The target is a DUF503 domain-containing protein from Syntrophomonadaceae.

Target sequence: MEVIIMYILYGSANIYLPYSSSLKDKRKIIQSIIARIRKRFNISIAEVEFNDLRQRGKLGFAAVAASYGEAELFLTSIKEVLDLHLDDIEITDFDYKILS

Starting minibinder: QSEFEAFYEAFANKYSPDEAKDIIMAFFVGLIRAYEEEEDPEIKEELKQEIKAIAAALLKARKSYSATGKFSKEDLKELIKLMKKVFEKLAKNQ

Predicted complex (target, then binder):
Amino acid sequence: MEVIIMYILYGSANIYLPYSSSLKDKRKIIQSIIARIRKRFNISIAEVEFNDLRQRGKLGFAAVAASYGEAELFLTSIKEVLDLHLDDIEITDFDYKILS
Amino acid sequence: QSEFEAFYEAFANKYSPDEAKDIIMAFFVGLIRAYEEEEDPEIKEELKQEIKAIAAALLKARKSYSATGKFSKEDLKELIKLMKKVFEKLAKNQ
């Protein structure tokens, strides 16, 4: 029996966009965040709630890691991208788990 | 010609490899959210096993992705097959 050692990082970030005045404004910011994260480490990410609200979004994410340290790197990478957008967003909640 | 081969050919004809990757990634996030929300421990365990199967395939595909910036054709096809199987199982539970 082959045992595959893997860690699944998953979670969500709730965001508030105080200066977004339309769904188009929000979509531009959300797509920038998603695109940047998706390029970095094959992190699965999508807007999962509040799709019809111009000032709210919930980003769900998941990543498969070969080690706990790699899972932590993915988590750090997600937070770094969100931090790049702090002029445009406020992070109102950030939850994650690592499944093994 | 199997049912899956016909499905895969139509899917690959409609979606580029990058589009297919995005669809698979969104599906994986959605599946994990379903797992988190599931309260029935038997169904939750079943979802966990489906998540692990897709995760293992994603981990396997990552080696080719890291080397070329793309999933190999073989890895993409396996991921689509797993996604279809899981999707059909969830649809039947409705």

All structures and outcomes here come from prediction rather than measurement, and real binding may differ.

## Round 1

Problem: Relative to the starting design, is the F28L+I32L variant predicted to bind the target more tightly or more loosely?

Solution: More tightly, so it becomes the incumbent. Both positions lie in the binder's second helix. L32 keeps isoleucine's contact with target Y10 and also reaches I8, while L28 only grazes target V64, where phenylalanine lay against A62 and V64. Leucine's shape may suit these hydrophobic strands better, though neither mutation is tested alone.

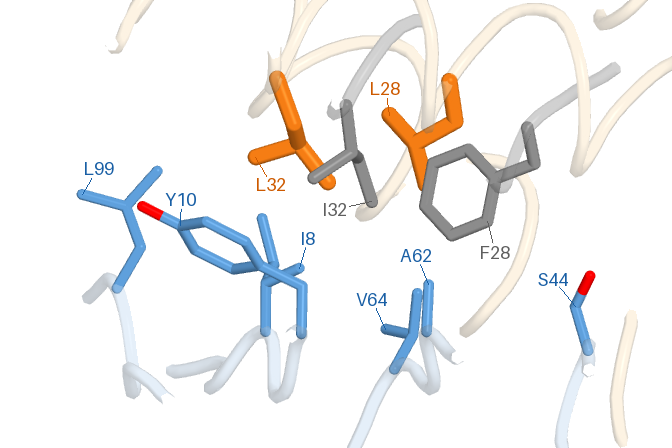
F28L+I32L near target I8, Y10, A62 and V64, with old side chains gray, new ones orange and target residues blue. These views use one predicted model apiece and draw its polar contacts as dashes; some don't hold up in repeat predictions, and the text doesn't count them.

## Round 2

Problem: Does K52H+A56T make a better binder?

Solution: No, a worse one is predicted, and the incumbent stays. In the binder's third helix, H52 presses more closely on target M6 than lysine did, while T56 trades alanine's contact with M6 for I4. Threonine's branched side chain is less comfortable in a helix, which may contribute.

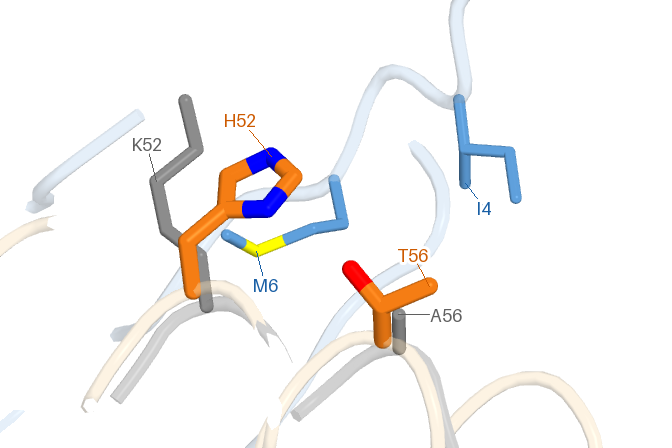
K52H+A56T beside target I4 and M6.

## Round 3

Problem: How does V29Y+R33M change predicted binding?

Solution: It boosts binding, and both mutations are carried forward. Binder V29 only brushed target A62, whereas tyrosine spreads across V48, G60, F61 and A62. Glycine and alanine leave room on a sheet that a flat ring can plausibly fill. Nearby, binder M33 settles against target Y10, where arginine merely skimmed V48.

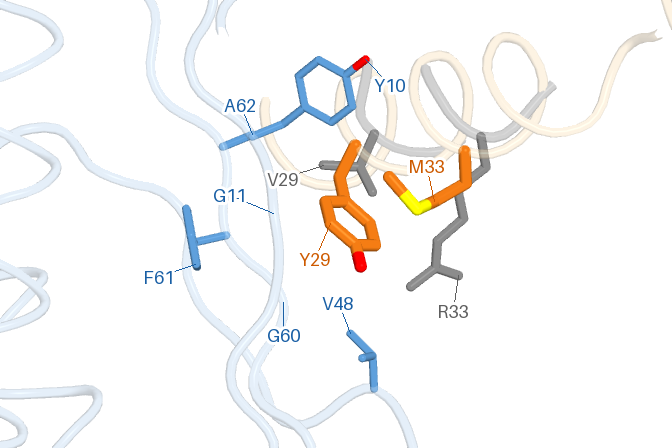
V29Y+R33M with target Y10, V48, G60, F61 and A62.

## Round 4

Problem: Is the A55G+A91L variant expected to bind more tightly or more loosely than the incumbent?

Solution: Neither; predicted affinity is about the same, and the incumbent stays. Binder A55 rests on target I8 and V64, which glycine hardly reaches, but binder L58 gains contact with V64, perhaps compensating. Position 91, in the fourth helix, makes no lasting target contact either way.

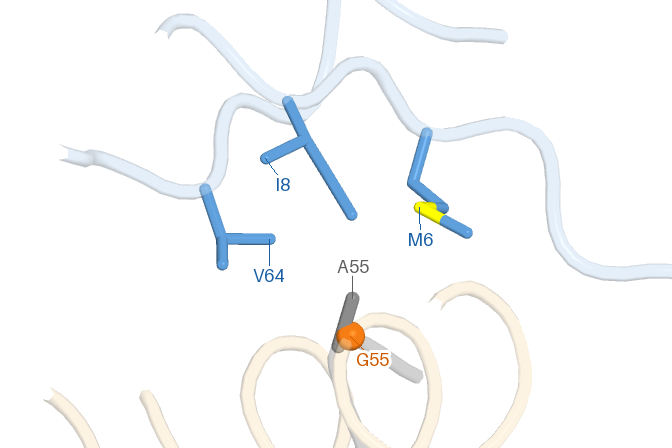
A55G facing target M6, I8 and V64.

## Round 5

Problem: Does Y29V+R62Y improve the binder?

Solution: No, it is predicted to be far worse. Returning binder position 29 to valine gives up the ring's broad footprint on the sheet. Binder Y62 lies against target F41 and N42 but cannot replace arginine's salt bridge with E70. Both losses probably matter.

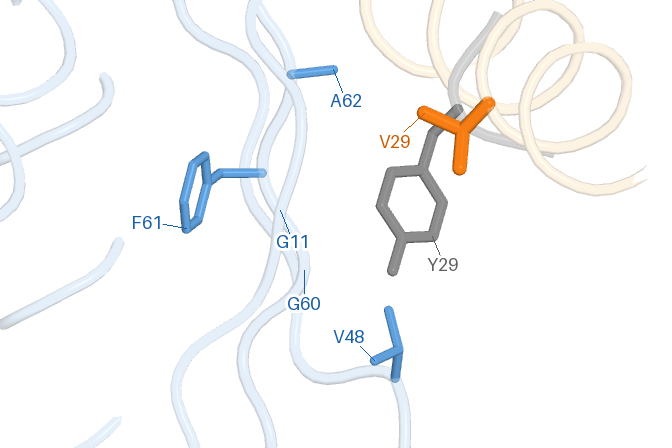
Y29V over target V48, G60, F61 and A62.

## Round 6

Problem: What does A55S+R62K do to predicted binding?

Solution: It erodes binding. Binder S55 still meets target I8 and V64 and adds M6, while K62 keeps the bridge to target E70 and adds F41. These contacts do not explain the decline, though placing a hydroxyl among hydrophobic side chains may carry a cost.

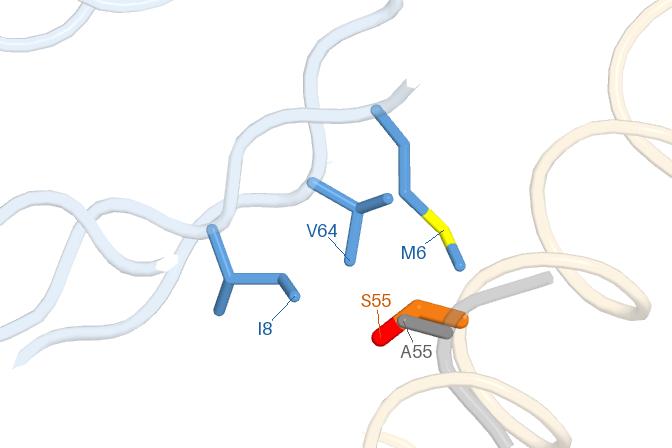
A55S among target M6, I8 and V64.

## Round 7

Problem: Compared with the incumbent, is Y35L+E36A modelled as a tighter or a looser binder?

Solution: Much looser. Binder E36 hydrogen-bonds to target Y10 and forms a salt bridge with K97, and alanine can do neither. Leucine at binder position 35 also largely loses tyrosine's hold on target L99. This end of the second helix seems to be an anchor, though the mutations' shares cannot be separated.

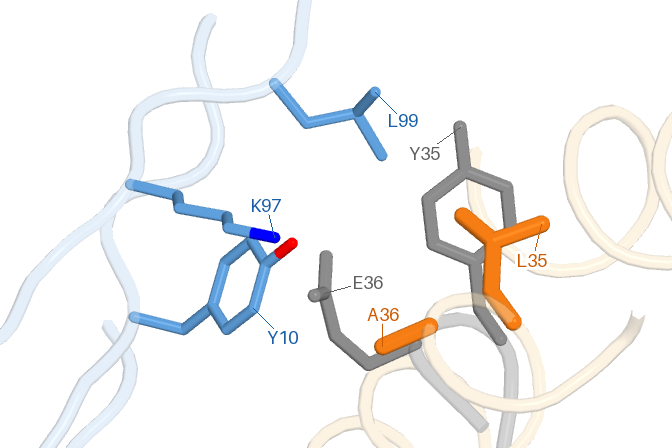
Y35L+E36A opposite target Y10, K97 and L99.

## Round 8

Problem: Does K52R+L59V give a better binder?

Solution: No, the prediction is worse. Binder R52 stays on target M6 and adds a hydrogen bond to the backbone of S100. However, binder L59 nestled among target I4, M6, V64, A65 and A66, and the shorter valine reaches only I4. The lost hydrophobic packing likely outweighs the new bond.

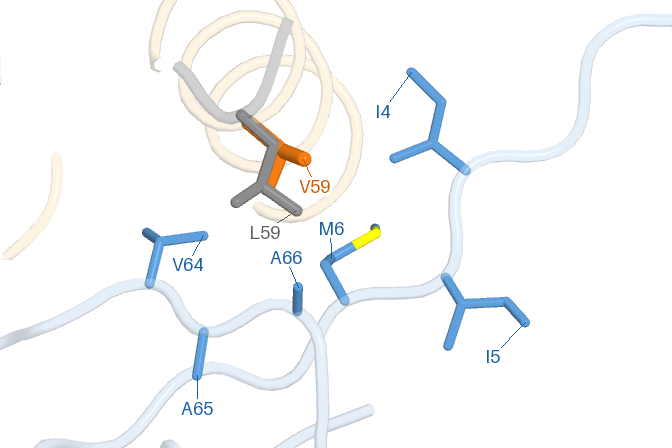
L59V near target I4, M6, V64, A65 and A66.

## Round 9

Problem: How is A26H+S66N expected to change binding?

Solution: It leaves predicted binding about as is, so neither mutation is kept. Binder A26 scarcely met target S44, and histidine now leans on A46 without evident benefit. Binder position 66 has no persistent target contact as either serine or asparagine.

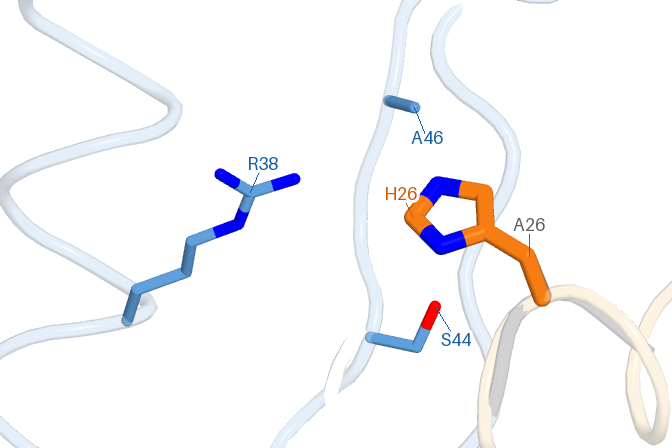
A26H near target R38, S44 and A46.

## Round 10

Problem: Is L28D+A56V predicted to bind more tightly or more loosely than the incumbent?

Solution: Far more loosely. Binder V56 touches target I4 and M6, just as alanine did. Binder L28 only grazed target V64, and aspartate loses even that. The size of the drop suggests another cost, possibly that of holding a charge in hydrophobic surroundings.

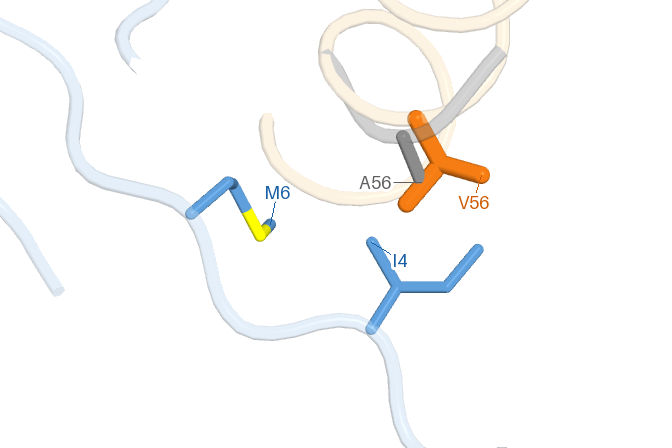
A56V against target I4 and M6.

## Round 11

Problem: Does A56L+R62H make this a better binder?

Solution: No, it is predicted to be worse. Binder L56 finds no partners beyond alanine's, target I4 and M6. Binder H62 hydrogen-bonds to target N42 but gives up the E70 salt bridge, apparently a poor exchange.

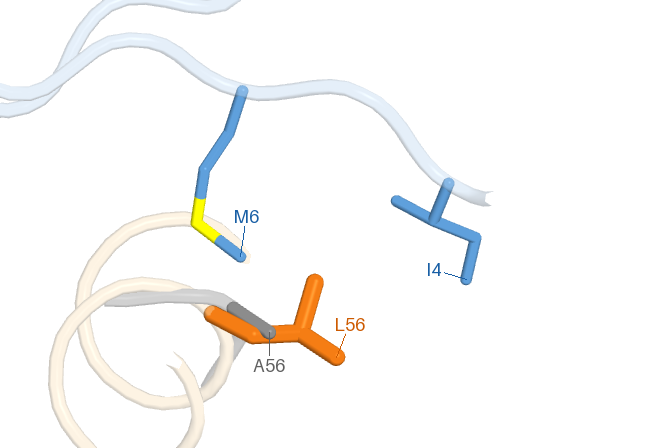
A56L beside target I4 and M6.

## Round 12

Problem: How does A26L+A55N affect predicted binding?

Solution: It erodes binding severely. The binder can no longer be placed reliably, so its new contacts are unknown. Since binder position 26 accepted histidine, suspicion falls on N55, a larger, polar residue where alanine fitted against target I8 and V64. Still, L26 is not cleared.

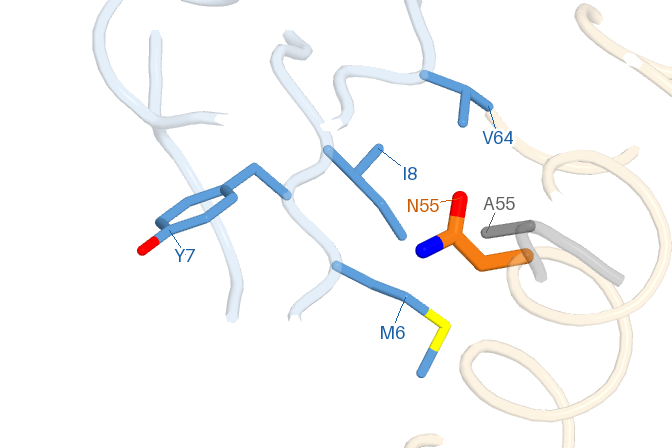
A55N with target M6, I8 and V64.

## Round 13

Problem: Against the incumbent, is K21P+A55I expected to be a tighter or a looser binder?

Solution: Much looser. Binder I55 still contacts target I8 and V64, but the whole binder shifts, separating its Y29 from target F61 and its L32 from I8. Isoleucine may be too bulky here. Binder P21, which brushes target R38 and A46 where lysine brushed N42, could also disturb the second helix.

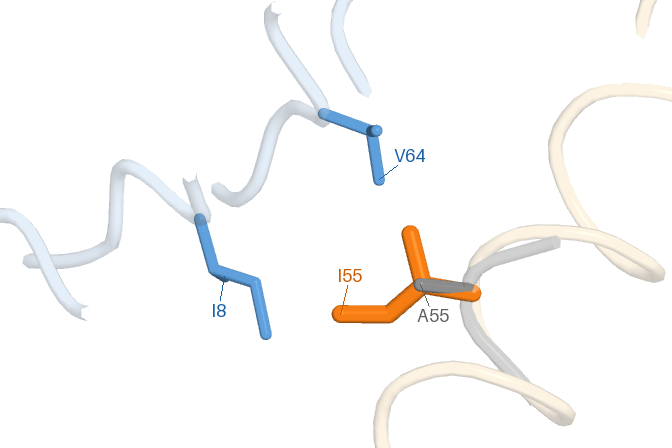
A55I at target I8 and V64, with the old binder overlaid on the new pose.

## Round 14

Problem: Does A56K+L58Y improve on the incumbent?

Solution: No, predicted binding is weaker. Binder K56 retains target I4 and M6, while Y58 sits more firmly on target V64 than leucine did and hydrogen-bonds to N42. The contacts leave this result unexplained, although every variant enlarging binder A56 has fared worse.

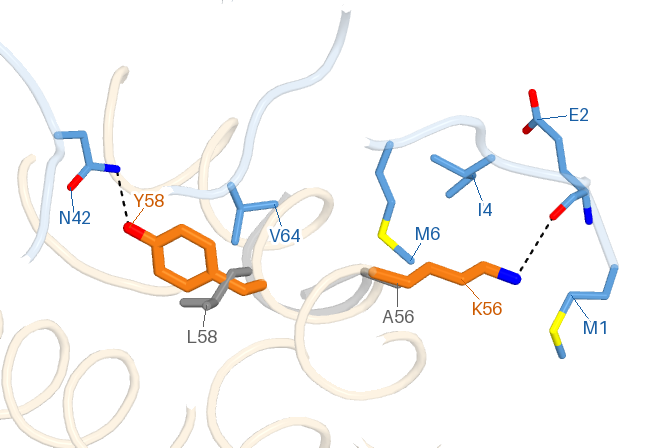
A56K+L58Y near target I4, M6, N42 and V64.

## Round 15

Problem: What is the expected effect of K48F+R62E on binding?

Solution: It erodes binding. Binder E62 puts a negative charge beside target E70, presumably turning attraction into repulsion. Binder F48 also abandons lysine's packing against target L99 and only skims S100.

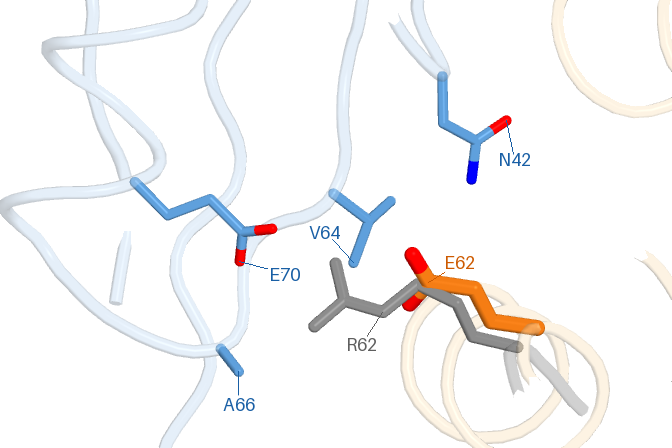
R62E near target N42, V64, A66 and E70.

## Round 16

Problem: Relative to the incumbent, is D22N+L32A predicted to be tighter or looser?

Solution: Looser. Neutral N22 on the binder loses aspartate's salt bridge with target R38. Binder A32 still touches target Y10 but falls short of I8. Binder I51 picks up target I8 and L99, seemingly without making up the difference.

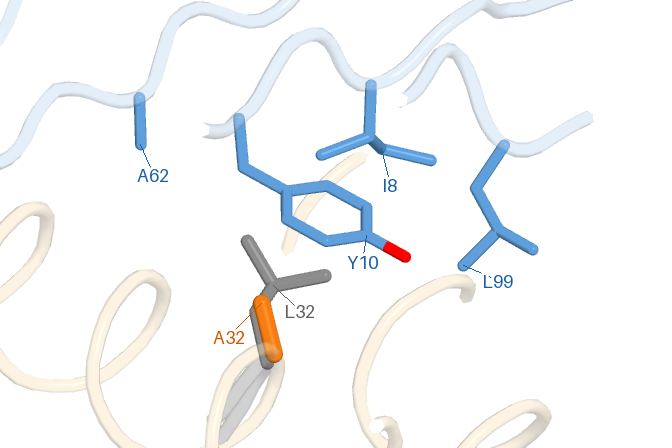
L32A facing target I8, Y10, A62 and L99.

## Round 17

Problem: Does M25G+E42K make a better binder?

Solution: Yes, it is predicted to, and it becomes the incumbent. Binder G25 gives up most of methionine's contact with target S44, position 42 of the binder stays off the interface, and binder A55 gains target M6. The contacts offer no clear cause; less bulk may let the helices settle, or the altered charge may help.

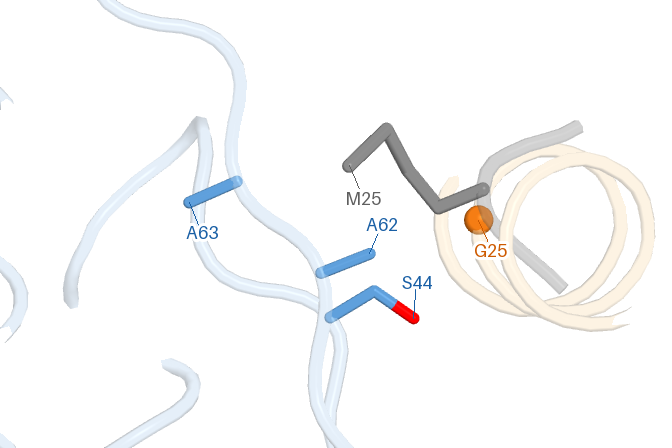
M25G over target S44, A62 and A63.

## What the target wants

The best design carries M25G+F28L+V29Y+I32L+R33M+E42K. It is predicted to bind far better than the start, with a confidently modelled interface.

Final sequence: QSEFEAFYEAFANKYSPDEAKDIIGAFLYGLLMAYEEEEDPKIKEELKQEIKAIAAALLKARKSYSATGKFSKEDLKELIKLMKKVFEKLAKNQ

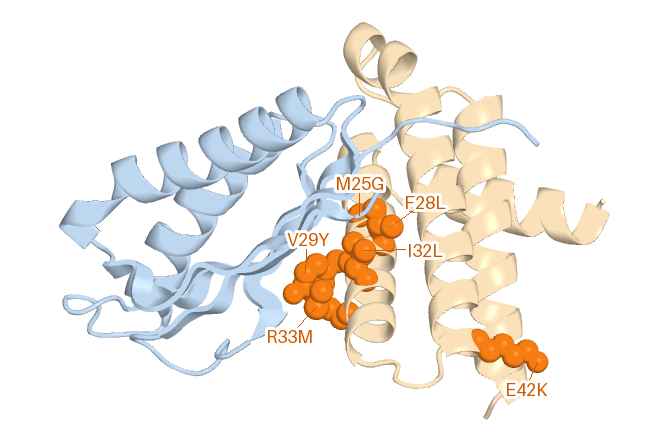
The final complex, with the target pale blue, the binder pale orange and side chains changed from the start as orange spheres.

The predictions favor hydrophobic coverage of the target's sheet. On the binder's second helix, that means an aromatic ring at 29 over target V48, G60, F61 and A62, leucine at 32 against I8 and Y10, and methionine at 33 beside Y10. On the third helix, they favor a very small residue at 55, alanine at 56, and a leucine at 59 that reaches target M6, V64 and A66.

Around this core, they favor matched charges: binder D22 with target R38, binder R62 with target E70, and binder E36 with target K97, plus its hydrogen bond to Y10. Binder Y35 and K48 cover target L99.

They disfavor bulk or polarity at binder position 55, larger residues at 56, an acid at 28 or 62, and shortening 29, 32 or 59. Since every mutation came with a partner, these preferences are inferences from pairs.